# Side-chain changes in a minibinder against an Azorhizobium TetR-type protein

The target was an HTH tetR-type domain-containing protein from Azorhizobium.

Target sequence: MLRSGRTLGPSGPAGEGGPRILSEPLPPLDLEDGPAGRILTAAREMLLREAYSGFTMDRLAFALGMSKKTIYQHFSSKQAIVGAILAATGTTVRRRVMEALAAPVAYPEKLETVFRIISSYFATMSPAFVEDVARHAPEIHARINAIKEENIPIVFGQLLGMGMEAGMIRPDIDPQFVTQYWLQIVKAIHEPDLLTRSGTTARDAFEQALDLFFRGLLTPKGRTGTRWADAPEA

Starting binder sequence: SKAAEKEYKKIEKILKLLAKDKDFFKLVFEVGKAYARAEQTQDPKDWKKARKAKKKLLKFVKKFFKKEFKKLD

Backbone model:
Amino acid sequence: MLRSGRTLGPSGPAGEGGPRILSEPLPPLDLEDGPAGRILTAAREMLLREAYSGFTMDRLAFALGMSKKTIYQHFSSKQAIVGAILAATGTTVRRRVMEALAAPVAYPEKLETVFRIISSYFATMSPAFVEDVARHAPEIHARINAIKEENIPIVFGQLLGMGMEAGMIRPDIDPQFVTQYWLQIVKAIHEPDLLTRSGTTARDAFEQALDLFFRGLLTPKGRTGTRWADAPEA
Amino acid sequence: SKAAEKEYKKIEKILKLLAKDKDFFKLVFEVGKAYARAEQTQDPKDWKKARKAKKKLLKFVKKFFKKEFKKLD
Repeated sequence: MLRSGRTLGPSGPAGEGGPRILSEPLPPLDLEDGPAGRILTAAREMLLREAYSGFTMDRLAFALGMSKKTIYQHFSSKQAIVGAILAATGTTVRRRVMEALAAPVAYPEKLETVFRIISSYFATMSPAFVEDVARHAPEIHARINAIKEENIPIVFGQLLGMGMEAGMIRPDIDPQFVTQYWLQIVKAIHEPDLLTRSGTTARDAFEQALDLFFRGLLTPKGRTGTRWADAPEA
Repeated sequence: SKAAEKEYKKIEKILKLLAKDKDFFKLVFEVGKAYARAEQTQDPKDWKKARKAKKKLLKFVKKFFKKEFKKLD
């Protein structure tokens, strides 16, 4: 028996030179079973790989082995499909985050789980994807922001209430203001000018936003057990 | 369908208004506080208060949607 940490080596040199995006699974999306769910699953993969401009009903039909007529029985348009994907994303993220907040673990562990969940969805959005949506699909861009506007006050409001009661979040801030400020930061991450000019990914921008924001928001007690427990001095 | 898509847009507009409502936010914040307290104490009375806070939030949301749907005819 080979050693437990030893796998068969890469099957060939193409394994390192291929697209890295396809080597990581996409974060989950709560979709119904059946044809509508299969359509949305395939459409999501196409949307993230080829951006909004590269997504067509013809290509989707081909990928699924379905007629366009069959797809139109479930969704009236390309925009309806993308809207459904976005709605499912918002619902899924909110569910997973609320489950993390309810888990019977200490607040710092709840917080790290929440950050990991949200970061994984940001990781799906390349700078090219963000720019393509902003340029070619302003209604879709607006829907992405609406999902944030709808969900962040729920998630962040509860997170702040829990943190302040537990002594993990500083008590000398206005929770309403802090939540709205965080919302604006998160909305900025999907603005193409920010990502393009800074040369960063949406995931990295989100991670930096977390670092800047939560170092100031957490008490010393709250930082214990997070990534910031022993932050190096500048 | 287009009718379902139009209904979704109305719901989305109301959700955006709800998310900006200060009373809504206070109720969300209080739910968080109440559940954190109950986790700390493990007292049945604190769990009851947390469930009551959540019920109050849900009742507020239901009333808010009913009001805002009337405005949209």

All structures and outcomes described here were predicted by computation, and none was checked by experiment.

## Polar contacts on the first two helices

The first candidate combined E12A and R37Q, and predicted affinity fell sharply relative to the starting design, the first incumbent. Binder E12, in helix 1, had lain near the like-charged target E150, while R37, in helix 2, had rested against target E165. Any relief of repulsion was apparently insufficient, and the complex could not be modelled reliably.

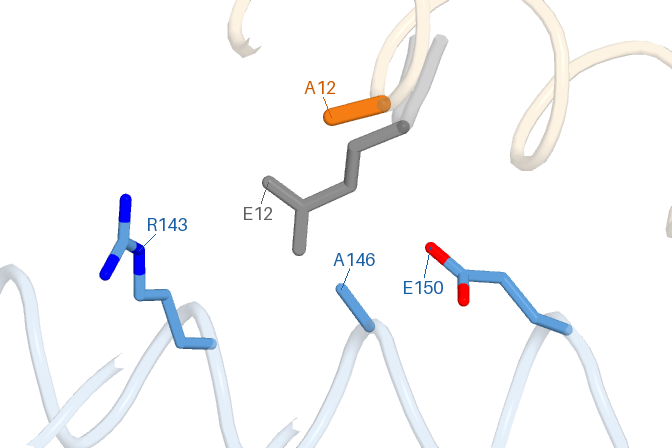
E12A overlaid on the earlier pose near target R143, A146 and E150, with the old side chain gray, the new one orange and target residues blue. Dashes in these pictures mark polar contacts in a single prediction; the discussion ignores those that don't recur across predictions.

E5L with K22A was predicted to be strongly deleterious. Leucine could not reproduce the hydrogen bond from binder E5 to target S76, and alanine lacked the long chain that K22 had laid against target Q176. With the binder's placement uncertain, neither loss could be singled out.

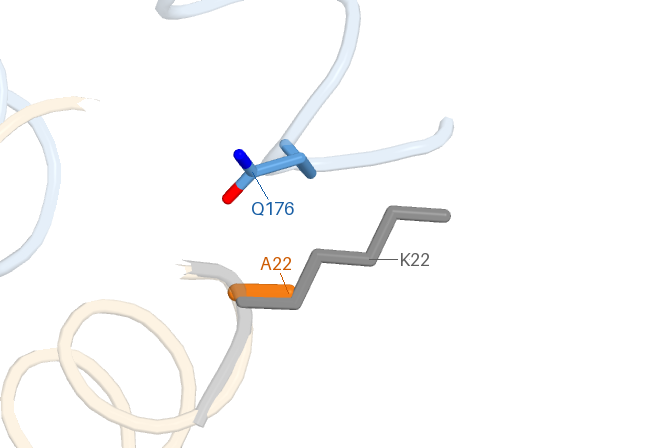
K22A overlaid on the earlier pose beside target Q176.

For K9M, L15F and F29K together, the predicted effect was strongly negative. Binder K9 had no persistent partner, L15 had met target E150, and F29, in helix 2, had covered target L160, G161, M164 and P175. No dependable pose emerged, but a charged lysine was plausibly ill suited to that nonpolar patch.

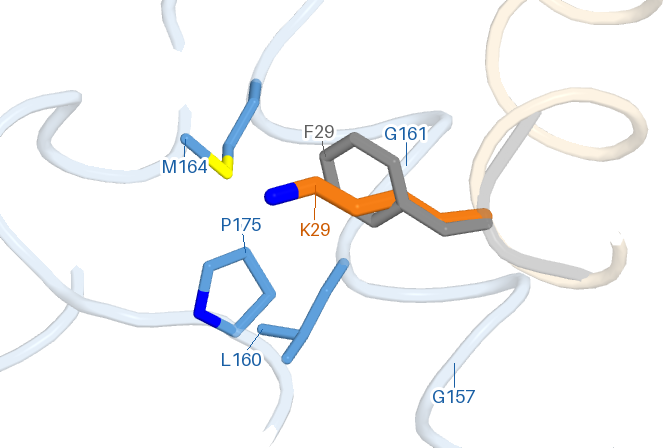
F29K overlaid on the earlier pose among target G157, L160, G161, M164 and P175.

## Positions 19 and 33 and their surroundings

A candidate carrying K9H, A19L and E39L scored far below the incumbent. Binder position 9 remained unengaged, and L19 added target I154 to alanine's contact with E150. L39, however, only grazed the target, where E39 had formed a salt bridge with target K110. Losing that charge pair may have outweighed the extra nonpolar contact.

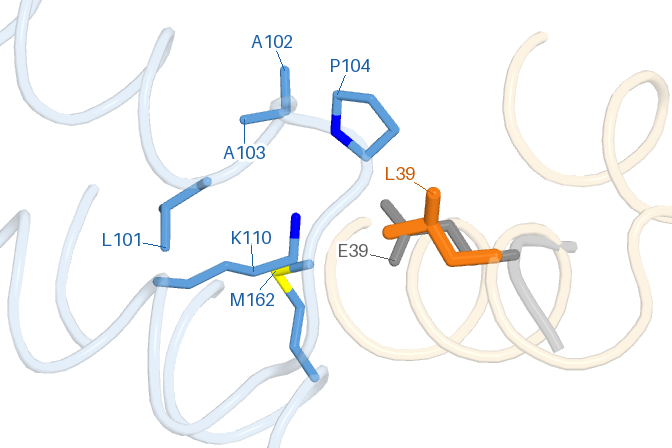
E39L near target L101, A102, A103, P104, K110 and M162.

Predicted affinity dropped steeply with E5I and K33N. The binder again lost the side chain that had hydrogen-bonded to target S76, and asparagine offered neither the reach nor the charge of K33, which had lain across target G161 and E165. The model gave no trustworthy arrangement in which to assess either change.

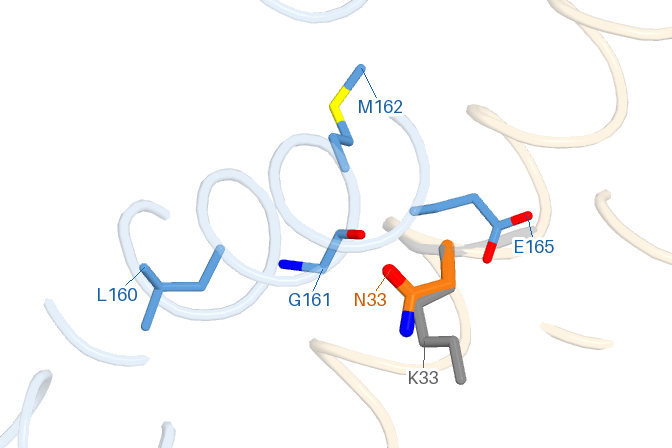
K33N overlaid on the earlier pose near target L160, G161, M162 and E165.

Pairing A19I with K33E was predicted to diminish binding greatly. The change at binder position 19 put a branched side chain where alanine had fitted against target E150, and K33E introduced an acid near target E165. Crowding and repulsion were both possible, although the pose was too uncertain to show either.

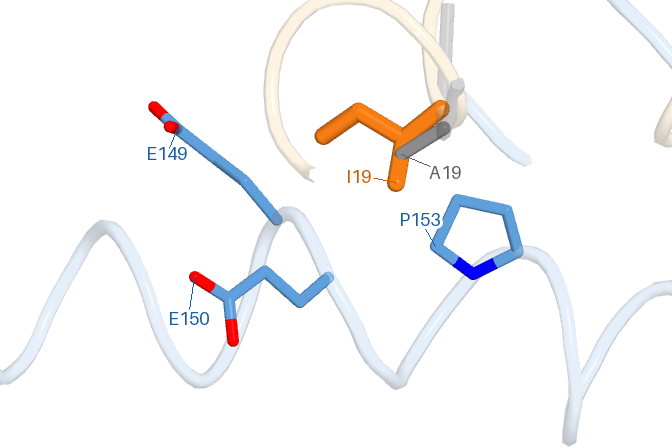
A19I overlaid on the earlier pose near target E149, E150 and P153.

E12M, A19L and K33I together had a large negative predicted effect. Binder M12 only brushed target E150, L19 met target P153 in place of E150, and I33 retained lysine's contacts with target G161 and E165. These modest differences did not explain so large a decline.

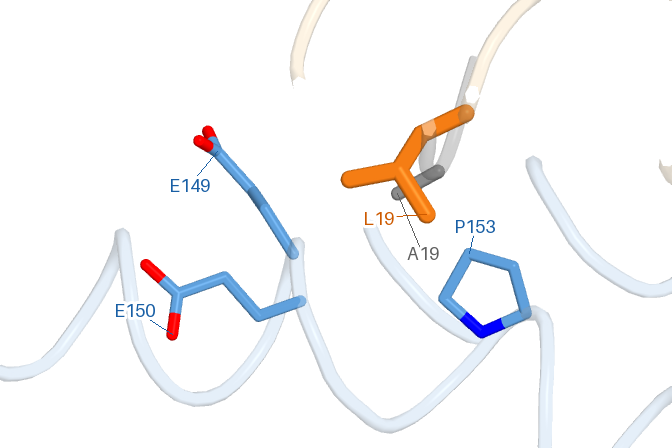
A19L beside target E149, E150 and P153.

## Positions 15 and 25 and the acidic face of the target

The combination of E12K, L15F and F25E was predicted to be highly deleterious. Binder K12 might have complemented target E150, but F15 added bulk beside the same residue, and F25E removed a ring that had spanned target G157, P175, Q176 and T179. Charge on that largely uncharged surface was a plausible liability, though no reliable complex was obtained.

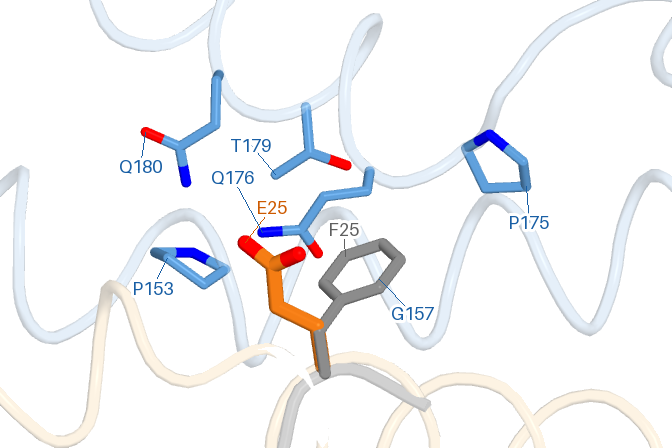
F25E overlaid on the earlier pose among target P153, G157, P175, Q176, T179 and Q180.

With L15R and K26N, predicted affinity rose, and this candidate became the incumbent. Binder R15 lay against target E150 as leucine had, now bringing a positive charge to the acid. N26 lightly touched target Q176, whereas K26 had lacked a stable partner. Charge complementarity was the likelier explanation, but the changes were not separated. In this model, binder E12 formed a salt bridge with target R143, while K16 no longer formed its original one with target E149.

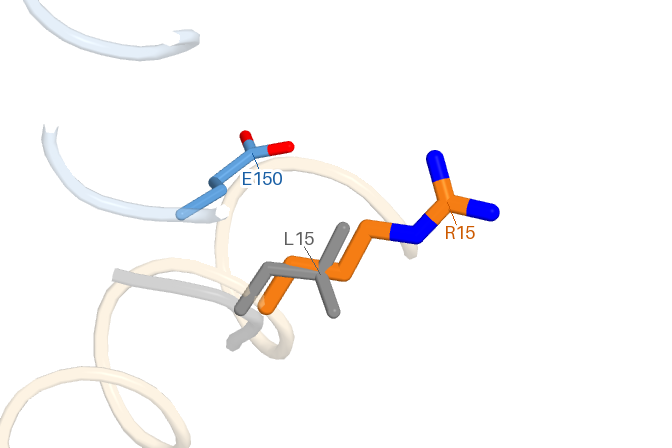
L15R beside target E150.

K9E with F25T scored below the new incumbent. Binder position 9 again made no lasting contact. T25 hydrogen-bonded to target Q176 but surrendered phenylalanine's broad coverage of target P153, G157, P175, Q176 and T179, suggesting that a polar bond was poor compensation for the ring.

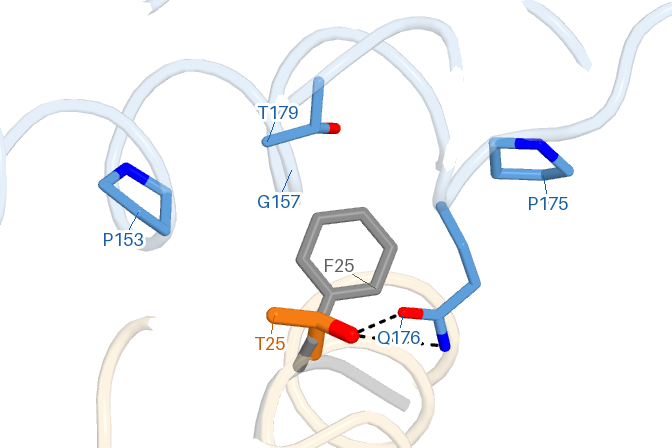
F25T among target P153, G157, P175, Q176 and T179.

Introducing R15H, K16R and G32L was predicted to diminish binding severely. Histidine, shorter and mostly neutral, replaced the binder arginine facing target E150, while R16 preserved the charge near target A146 and E150. Binder G32 had just reached target Q158, G161 and M162, so leucine may have lacked room there. The binder could not be placed with confidence, leaving this unresolved.

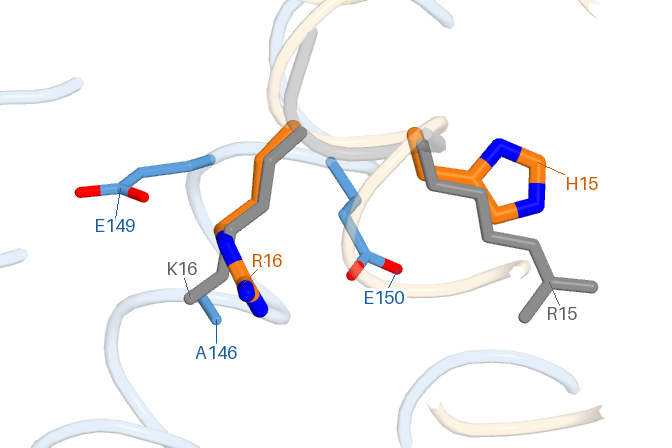
R15H and K16R overlaid on the earlier pose near target A146, E149 and E150.

## Helix 2 and its flanking contacts

The predicted effect of S1E, E12D and F29E was strongly negative. Binder S1, in the terminal loop, had no regular partner, and E12D shortened the acid paired with target R143. F29E, like F29K before it, placed a charge at the nonpolar patch around target L160 and M164, and again no credible pose resulted.

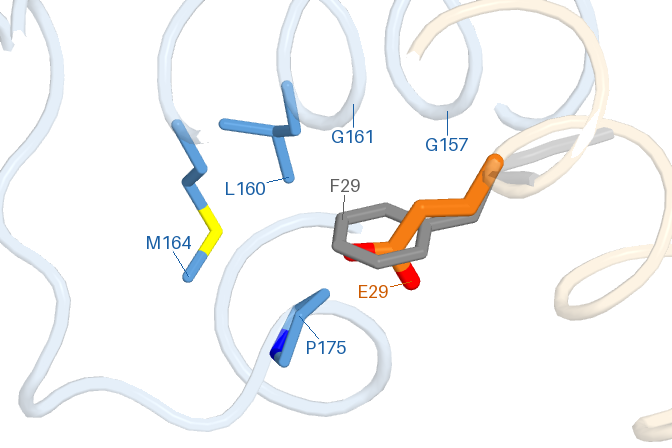
F29E overlaid on the earlier pose among target G157, L160, G161, M164 and P175.

K16R, K22R and R37F were together predicted to be neutral, and the incumbent was retained. Binder R16 settled against target A146, R22 added a hydrogen bond to target Q176 while keeping the backbone one, and F37 rested on target E165 as arginine had. The added contacts brought no net gain. This tolerance of K16R also suggested that R15H or G32L had driven the earlier decline.

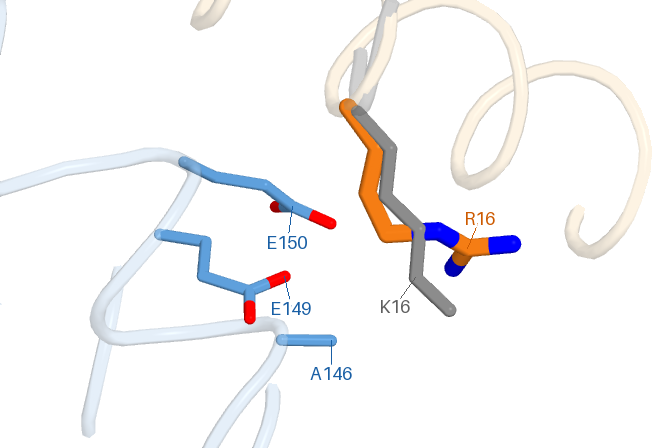
K16R near target A146, E149 and E150.

When F29E was paired with E39D, predicted affinity fell heavily. The binder again lost its aromatic cover over target L160, G161, M164 and P175, and the acid bridging to target K110 was shortened. The pose was unreliable, as with every charged replacement of F29, although none of those was examined alone.

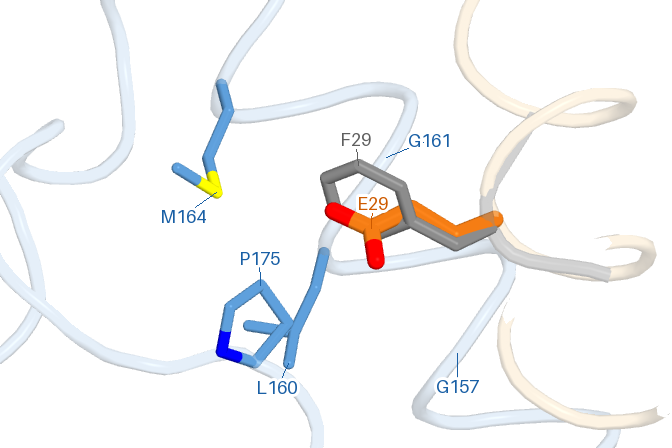
F29E overlaid on the earlier pose near target G157, L160, G161, M164 and P175.

A candidate with K16L, A36M and Q40I was predicted to boost binding and became the incumbent, retaining R15 and N26. Binder L16 lay against target A146, E149 and E150, where lysine had made only glancing contact. M36 kept alanine's contacts with target M162 and E165 and extended to A166, which I40 also engaged; Q40 had merely skimmed target E165. Fuller nonpolar contact on both helices probably helped, though no one change could be credited.

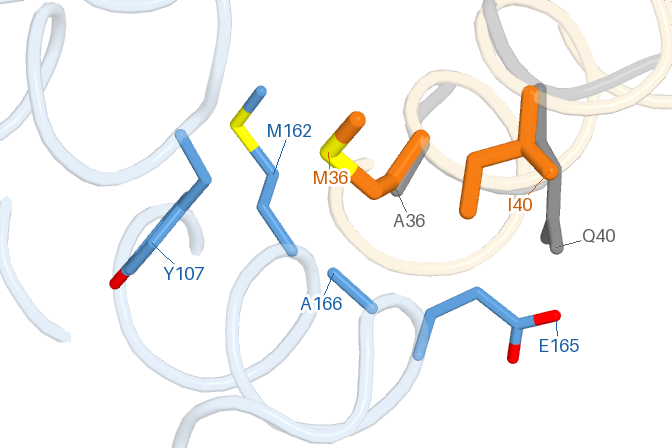
A36M and Q40I near target Y107, M162, E165 and A166.

R15G with M36W scored far below that incumbent. Binder R15 had by then formed a salt bridge with target E150, which glycine lost, and glycine also tends to destabilize helices. W36 reached additional target residues, Y107 and K110, and binder K9 gained a salt bridge with target E139. However, I40 lost target A166 and F25 lost target P153, so the bulky ring may have shifted the fit.

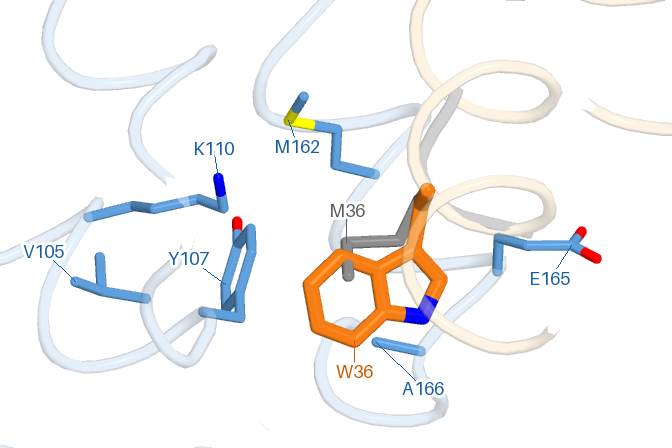
M36W among target V105, Y107, K110, M162, E165 and A166.

## What the target wants from a binder

The best design carried L15R, K16L, K26N, A36M and Q40I. It scored far above the starting design, and its interface was predicted with confidence.

Final binder sequence: SKAAEKEYKKIEKIRLLLAKDKDFFNLVFEVGKAYMRAEITQDPKDWKKARKAKKKLLKFVKKFFKKEFKKLD

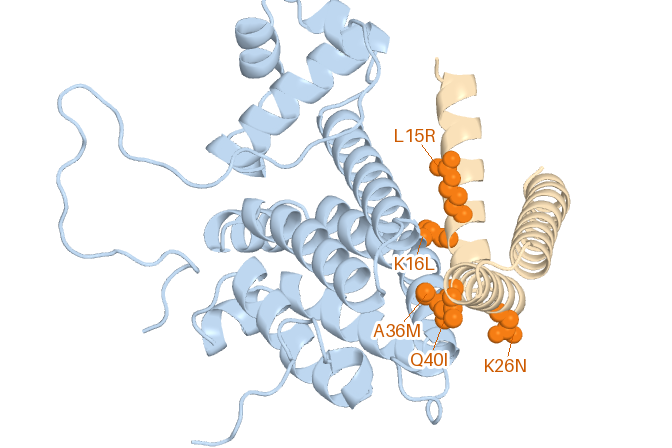
The final complex, with the target pale blue, the binder pale orange and side chains that differ from the start shown as orange spheres.

The predictions favored a nonpolar core on binder helix 2. F25 covered the target surface from P153 to T179, and F29 covered target L160, G161, M164 and P175. Binder F24 and V28, never varied, met target I154. Medium-sized hydrophobic side chains suited the flanks, with binder L16 beside target A146, and M36 and I40 beside target A166.

Around this core, the favored design paired complementary charges: binder E12 with target R143, R15 with target E150, R37 with target E165, and E39 with target K110. Binder K33 also lay against target E165, and K22 against target Q176. Arginine at position 22 and phenylalanine at 37 were tolerated in combination.

The predictions argued against polar or charged replacements for binder F25 and F29, against replacing E12, K33 or E39, and against phenylalanine, histidine or glycine at position 15. Added bulk at 19 or 32, and tryptophan at 36, also appeared only in much poorer candidates. Because every candidate contained several changes, these preferences remain inferences from combinations.